Reshaping a minibinder for a FeoA-like protein

The starting design was a 94-residue minibinder that laid one strand alongside a strand of its target, a ferrous iron transporter FeoA-like domain-containing protein from Bacillota. All structures and binding changes here were computed rather than measured, reflecting how a prediction model judged each variant's interface.

Target: MSIDGGCLSLISLSDVSTGAYCHIAAVELEGLLRRRILDLGMIPGTLVKCVRRSAAGDPIAFAVRGSTIALRNEDARCIKVYPTN

Starting design: QKLKKLLFDENGIKLFREEDEDGTLFILKYDGKNKKITFIMGDKDDKGFAKAYKFFLEFIEKEFKIKIPDPDSKLSEKEAKKALKKLAKKLKKQ

Predicted complex (target, then binder):
Amino acid sequence: MSIDGGCLSLISLSDVSTGAYCHIAAVELEGLLRRRILDLGMIPGTLVKCVRRSAAGDPIAFAVRGSTIALRNEDARCIKVYPTN
Amino acid sequence: QKLKKLLFDENGIKLFREEDEDGTLFILKYDGKNKKITFIMGDKDDKGFAKAYKFFLEFIEKEFKIKIPDPDSKLSEKEAKKALKKLAKKLKKQ
């Protein structure tokens, strides 16, 4: 098993701790869901904060550009980020 | 070609269903004076809508510090619309 060097800080949006900030690196979702996520402002470079997780761990709420966007865990898993904190 | 359908629109709560060749989305929005919330889910099975709605209620209760009776997770779309109407009334009274 090997790890690509230099990219250990890249994680899934679904793994960002509650209260922590991150920057969108890539949106690996497809189709209509991808288009709506990009329209809501989750594009590369955007600052996002994980605001809340439900008790079941799904969905997860994120603050993006003054709005709150909630995603299912499986969808957030397909968005890659650089953690800021 | 895209199909957009507004299923509910009362007191700042909107529910949309969007469909095209790539799939179906359910989007539940709350647009209040001081807060905007969007829940967005792809439709991978019929129960995804009811689950998203339940988590939307849970989020709203904590965000606005109010109590809303938790509906059964077996909500149909029709029953979810009824519950959205009750929620909209509570949010307006806040």

The binder's fourth strand made backbone hydrogen bonds from Lys36, Thr38 and Ile40 to target Thr68 and Ala70. On one side, binder Leu25 rested on a target helix bearing Leu32, Leu33 and Arg36, and binder Glu18 formed a salt bridge with that arginine. On the other, the binder's first helix set Phe55 against target Ser54 and Pro59, and Phe59 against target Arg52, Ala61 and Thr68. Each round modified the best design so far, called the reference.

Round 1 introduced Asp22Trp and Phe55Thr, and the predicted effect was strongly unfavorable for binding. Binder Asp22, in a loop, had only grazed target Gly31 and Leu32, while Phe55 had covered target Ser54 and Pro59. Losing that ring may have mattered, but the variant could not be placed reliably, so the starting design stayed.

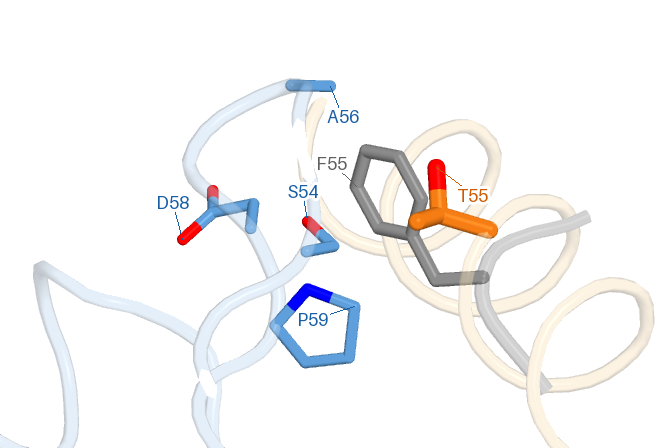
Phe55Thr near target Ser54 and Pro59, with the old side chain in gray, the new one in orange and target residues in blue. In every panel, a dashed line is a polar contact in that particular model; the discussion ignores those that don't recur across predictions.

When round 2 made Gly42Arg and Ala52Phe, predicted affinity climbed. Binder Gly42, on the fourth strand, had offered a backbone hydrogen bond to target Arg72; arginine instead leaned on target Leu33 and formed a salt bridge with Asp75. In the binder's helix, Ala52 had lacked a steady partner, whereas phenylalanine reached target Pro59 and Ala70. Either longer side chain could have helped, and both entered the reference.

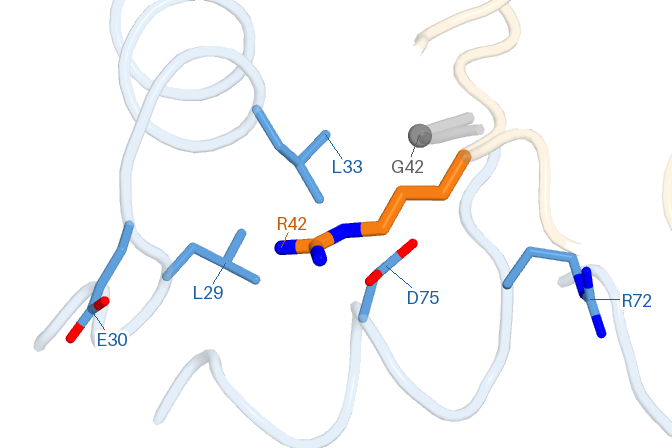
Gly42Arg beside target Leu33, Arg72 and Asp75.

The round 3 variant, Phe39Met with Ile40Arg and Phe52Val, was a far weaker predicted binder than the reference and was dropped. Binder Phe39 had rested on target Ala70, Ile40 on target Leu40, and Phe52 on target Pro59 and Ala70. No dependable complex emerged. Putting a charge against this nonpolar surface while removing two rings was plausibly too disruptive.

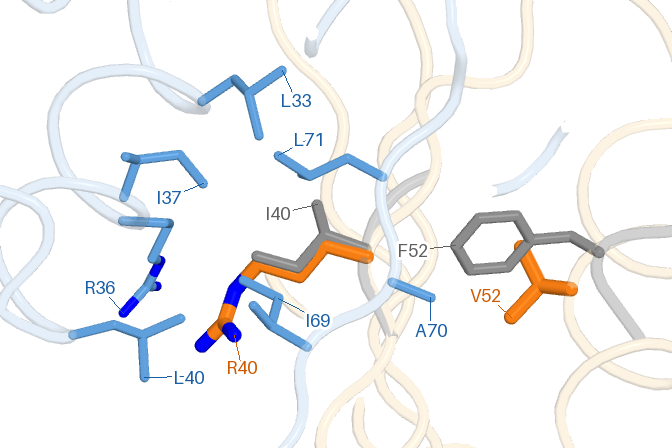
Ile40Arg and Phe52Val with target Leu33, Arg36, Leu40 and Ala70.

Modelled with the target, the Lys51Ser and Phe59Glu variant of round 4 seemed a stronger binder, and became the reference. Binder Lys51 had sat near the like charge of target Arg72; serine merely brushed target Pro59. Binder Glu59 exchanged the ring's contacts with target Ala61 and Thr68 for a salt bridge to Arg52. Both helix replacements probably suited these arginines better. Binder Lys35 and Phe55 also gained hydrogen bonds, to target Thr68 and Arg52 respectively.

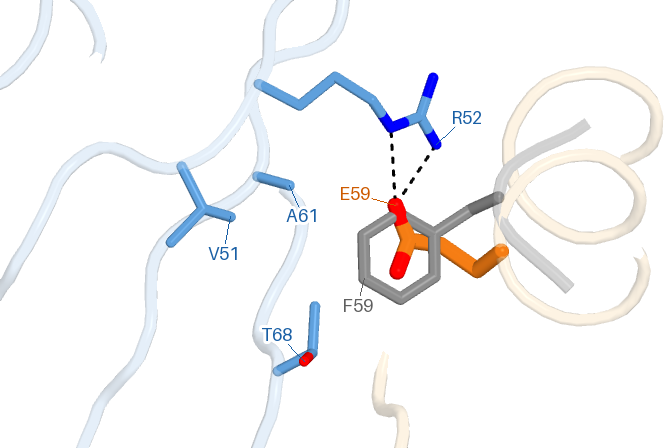
Phe59Glu beside target Arg52, Ala61 and Thr68.

Round 5's Phe26Leu and Tyr53Ile variant was expected to bind more strongly than the reference, and replaced it. Neither binder position, in the third strand and the helix respectively, held a steady target contact before or after. Elsewhere, binder Arg42 gained a salt bridge to target Glu74, while some packing appeared and some vanished. Any benefit was presumably indirect.

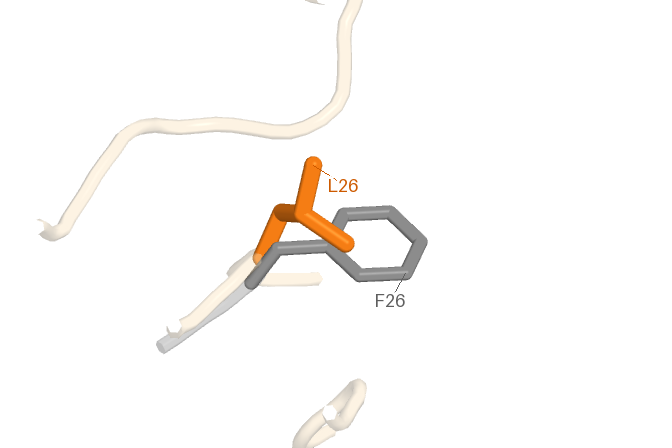
Phe26Leu, with no target residue near enough to draw.

Round 6 paired Leu25Phe with Lys35Gln, to a strongly unfavorable predicted effect, and neither was kept. On the binder's third strand, phenylalanine retained leucine's contacts with target Leu32 and Leu33 but lost Arg36. In a binder loop, glutamine gave up lysine's hydrogen bond to target Thr68. A poorly fitting ring, the missing bond or both could have been responsible.

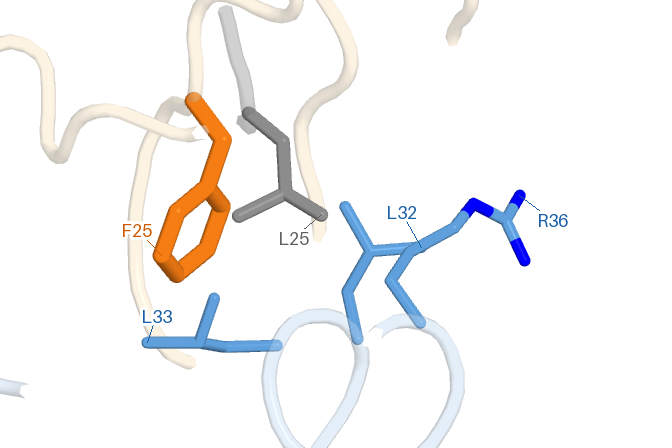
Leu25Phe beside target Leu32, Leu33 and Arg36.

With Lys36Val and Phe55Arg in round 7, computed affinity slipped and the reference held. Binder Val36 preserved the backbone bond to target Thr68. Binder Phe55 had by now settled across target Arg52 to Ser54, Pro59 to Ala61, and Ala70. Arginine packed only against Ser54 and Pro59, and its new hydrogen bond to the backbone of target Asp58 apparently did not compensate.

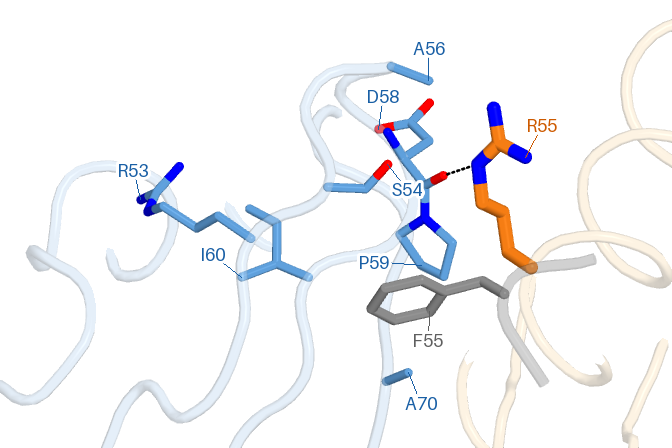
Phe55Arg near target Ser54, Asp58 and Pro59.

The Ile37Val and Phe52Leu variant of round 8 was a weaker predicted binder and was set aside. Binder Val37 still lay against target Thr68, but Leu52 lost phenylalanine's faint touch on target Pro59. Such small contact changes explain little, though both smaller side chains may have loosened the binder's own packing.

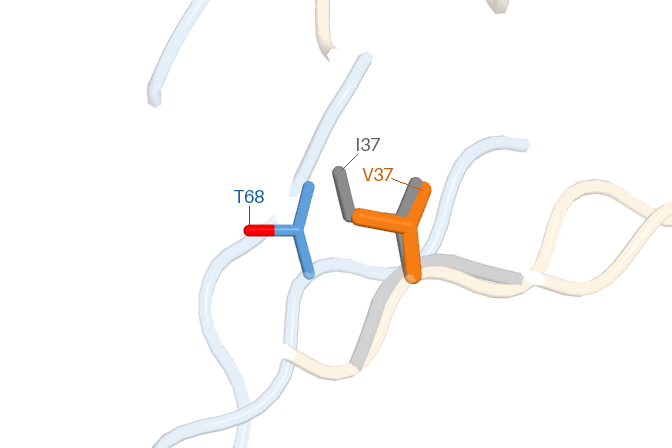
Ile37Val beside target Thr68.

Round 9 combined Glu18Lys, Ile40Tyr and Lys44Thr, and in the modelled complex this seemed a much weaker binder. Binder Lys18 put a positive charge beside target Arg36, where a salt bridge had been, and Thr44 lost lysine's bridge to target Glu74. Binder Tyr40 kept its backbone bond and added contact with target Leu40, though binder Thr38 lost its own. Broken charge pairing was a likely cost, and all three replacements were discarded.

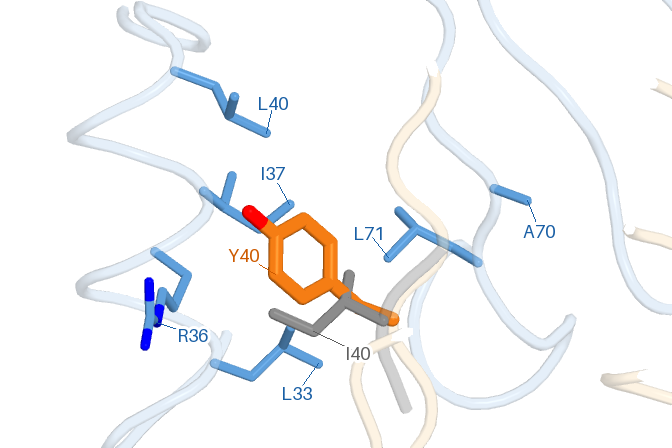
Ile40Tyr among target Leu33, Arg36, Leu40 and Ala70.

In round 10, Glu18Asp, Lys36Leu and Lys44Asp gave a variant expected to bind more weakly than the reference, which stood. The shorter binder Asp18 still bridged to target Arg36 but no longer packed against it or Leu32. Binder Leu36 added contact with target Ser67, while Asp44 lost the bridge to target Glu74, as an acid would. The losses apparently outweighed the gain.

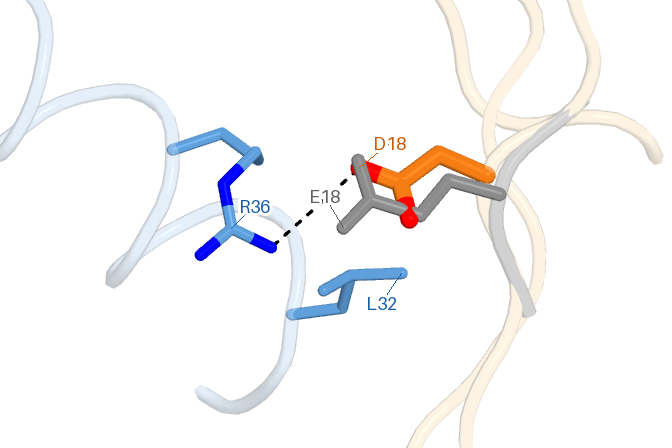
Glu18Asp near target Leu32 and Arg36.

Round 11 tried Lys36Leu with Phe55Tyr; the computed effect was unfavorable, and both were left behind. Binder Leu36 again met target Ser67 and kept its backbone bond. Binder Tyr55 hydrogen-bonded to the backbone of target Arg52 but lost Ile60 and Ala70, suggesting that even an added hydroxyl disturbed the ring's fit.

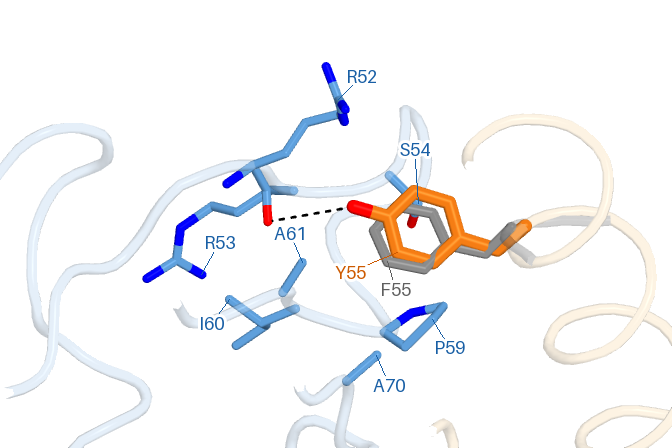
Phe55Tyr among target Arg52, Pro59, Ile60 and Ala70.

Where round 12 made Asp20Trp and Glu59Gln, predicted affinity fell sharply, leaving the reference unchanged. In a binder loop, Trp20 stayed against target Leu32 but forfeited aspartate's salt bridge to Arg35. Binder Gln59 touched target Thr68 and reduced the Arg52 salt bridge to a hydrogen bond. Each replacement removed an acid facing an arginine, the likeliest explanation.

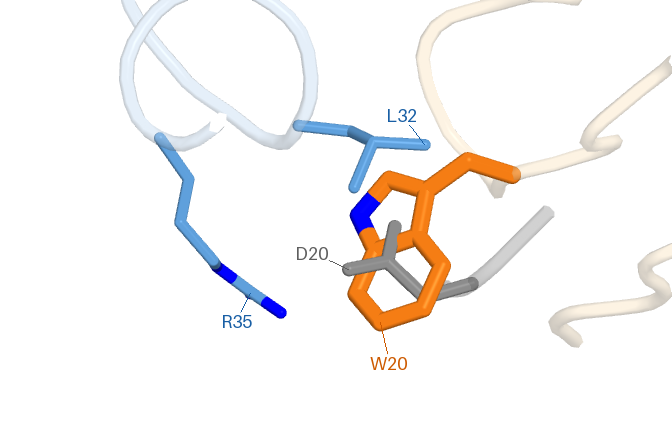
Asp20Trp beside target Leu32 and Arg35.

The round 13 variant, Lys2Met with Gly23Glu and Phe64Asn, was a stronger predicted binder and became the reference. Binder Gly23, in a loop, had only skimmed target Leu32; glutamate lay against it and hydrogen-bonded to the backbone of Leu32 and Leu33. Acids suit the exposed amides at the start of a helix, so this may have contributed, although it was never tested alone. Binder Met2 newly grazed target Leu32 and Arg36, and position 64 still had no steady contact.

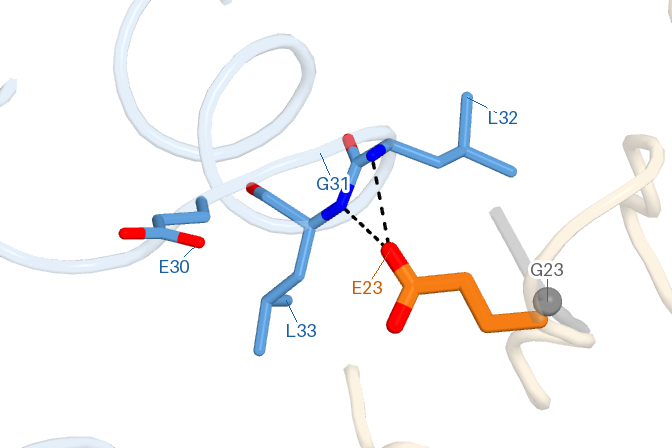
Gly23Glu beside target Gly31, Leu32 and Leu33.

Modelled in complex, round 14's Lys35Asn and Ser51Glu variant seemed about the same as a binder, so the reference remained. Binder Asn35 preserved the hydrogen bond to target Thr68, and Glu51, like serine, only skirted the target loop around Asp58 and Pro59. Presumably little of importance had changed.

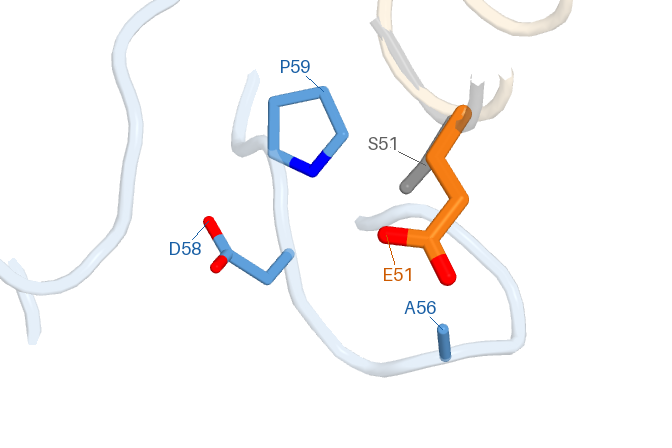
Ser51Glu near target Ala56, Asp58 and Pro59.

Round 15 brought Thr38Val, Ser51Lys and Glu59Tyr, a combination expected to bind more weakly and not adopted. Binder Val38 kept threonine's backbone bonds and contact with target Leu40, and Lys51 stayed peripheral. Binder Tyr59 spread over target Val51, Arg52, Ala61 and Thr68, hydrogen-bonding to the last, but surrendered the Arg52 salt bridge. Charge may have been worth more there than coverage.

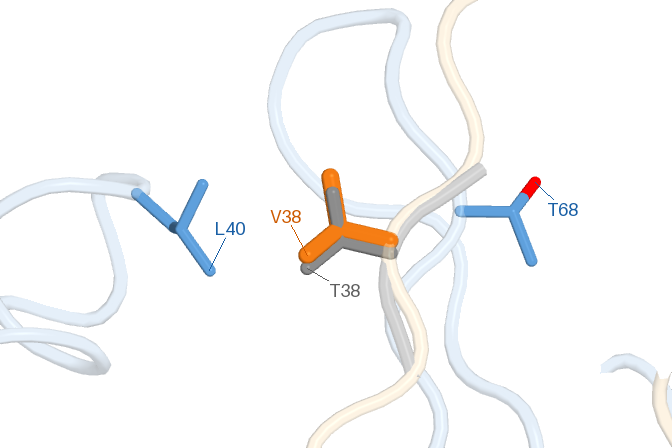
Thr38Val beside target Leu40 and Thr68.

For Glu18Gln and Phe55Asp in round 16, the predicted effect was strongly unfavorable, and the reference stayed. Binder Gln18 held target Arg36 by a hydrogen bond instead of a salt bridge. Of the broad target patch under binder Phe55, aspartate retained only Pro59. A small charged group was probably a poor substitute for the ring, though either replacement could have hurt.

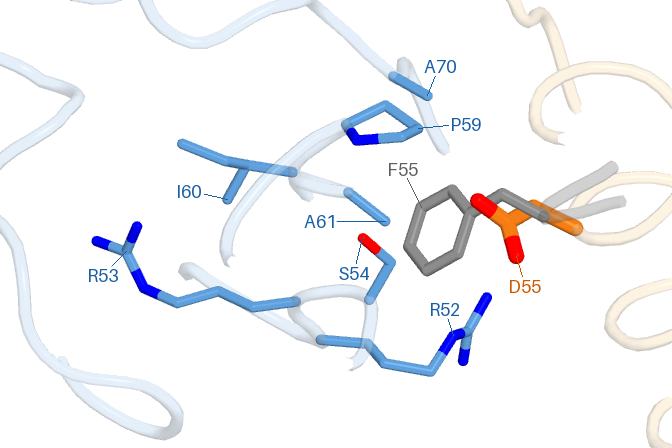
Phe55Asp among target Arg52, Ser54, Pro59 and Ala70.

With Phe52Tyr and Glu59Gln in round 17, computed affinity dropped steeply, and neither was retained. Binder Phe52 had rested on target Pro59, and Glu59 had paired with target Arg52. The variant had no trustworthy placement, so new contacts could not explain the result, though Glu59Gln had also featured in round 12's large predicted loss.

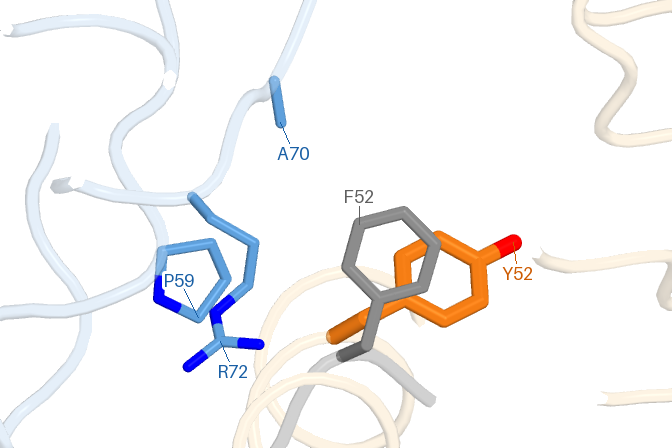
Phe52Tyr, laid onto the earlier design's pose, near target Pro59, Ala70 and Arg72.

The best design was therefore the round 13 reference, predicted to bind far better than the start and modelled with a confident interface. It carried Lys2Met, Gly23Glu, Phe26Leu, Gly42Arg, Lys51Ser, Ala52Phe, Tyr53Ile, Phe59Glu and Phe64Asn.

Final design: QMLKKLLFDENGIKLFREEDEDETLLILKYDGKNKKITFIMRDKDDKGFASFIKFFLEEIEKENKIKIPDPDSKLSEKEAKKALKKLAKKLKKQ

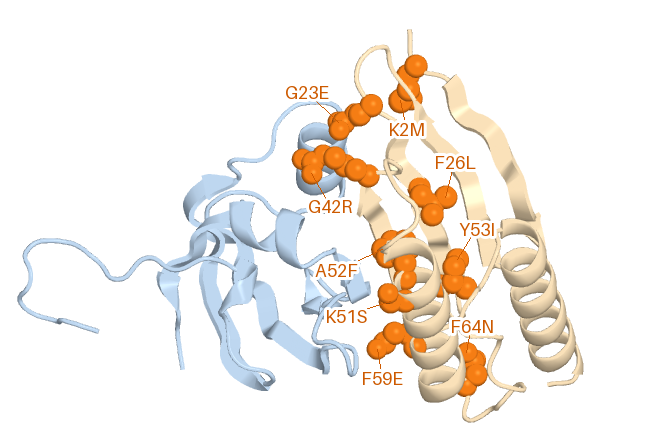
The final complex, with the target in pale blue, the binder in pale orange and side chains that differ from the start as orange spheres.

Because replacements always came in groups, preferences at single positions remain inferences. The predictions favored a binder strand, positions 36 to 40, paired by its backbone with target Thr68 and Ala70 and flanked by fitted nonpolar side chains. These were binder Leu25 and Ile40 against the target helix, Phe52 on target Pro59, and Phe55 across the patch around it. Every variant that replaced one of those four fared worse, even with a close chemical relative.

Around that core, the predictions favored complementary polar groups: binder acids at 18, 20 and 59 facing target Arg36, Arg35 and Arg52, a glutamate at 23 meeting the start of the target helix, and basic residues at 42 and 44 facing target Asp75 and Glu74. Binder position 35 accepted lysine or asparagine, both bonding to target Thr68, and 51 tolerated serine or glutamate. The changes to avoid, by these predictions, were neutralizing or reversing the paired charges, putting charge into the nonpolar core, and trading a salt bridge for a bulky ring.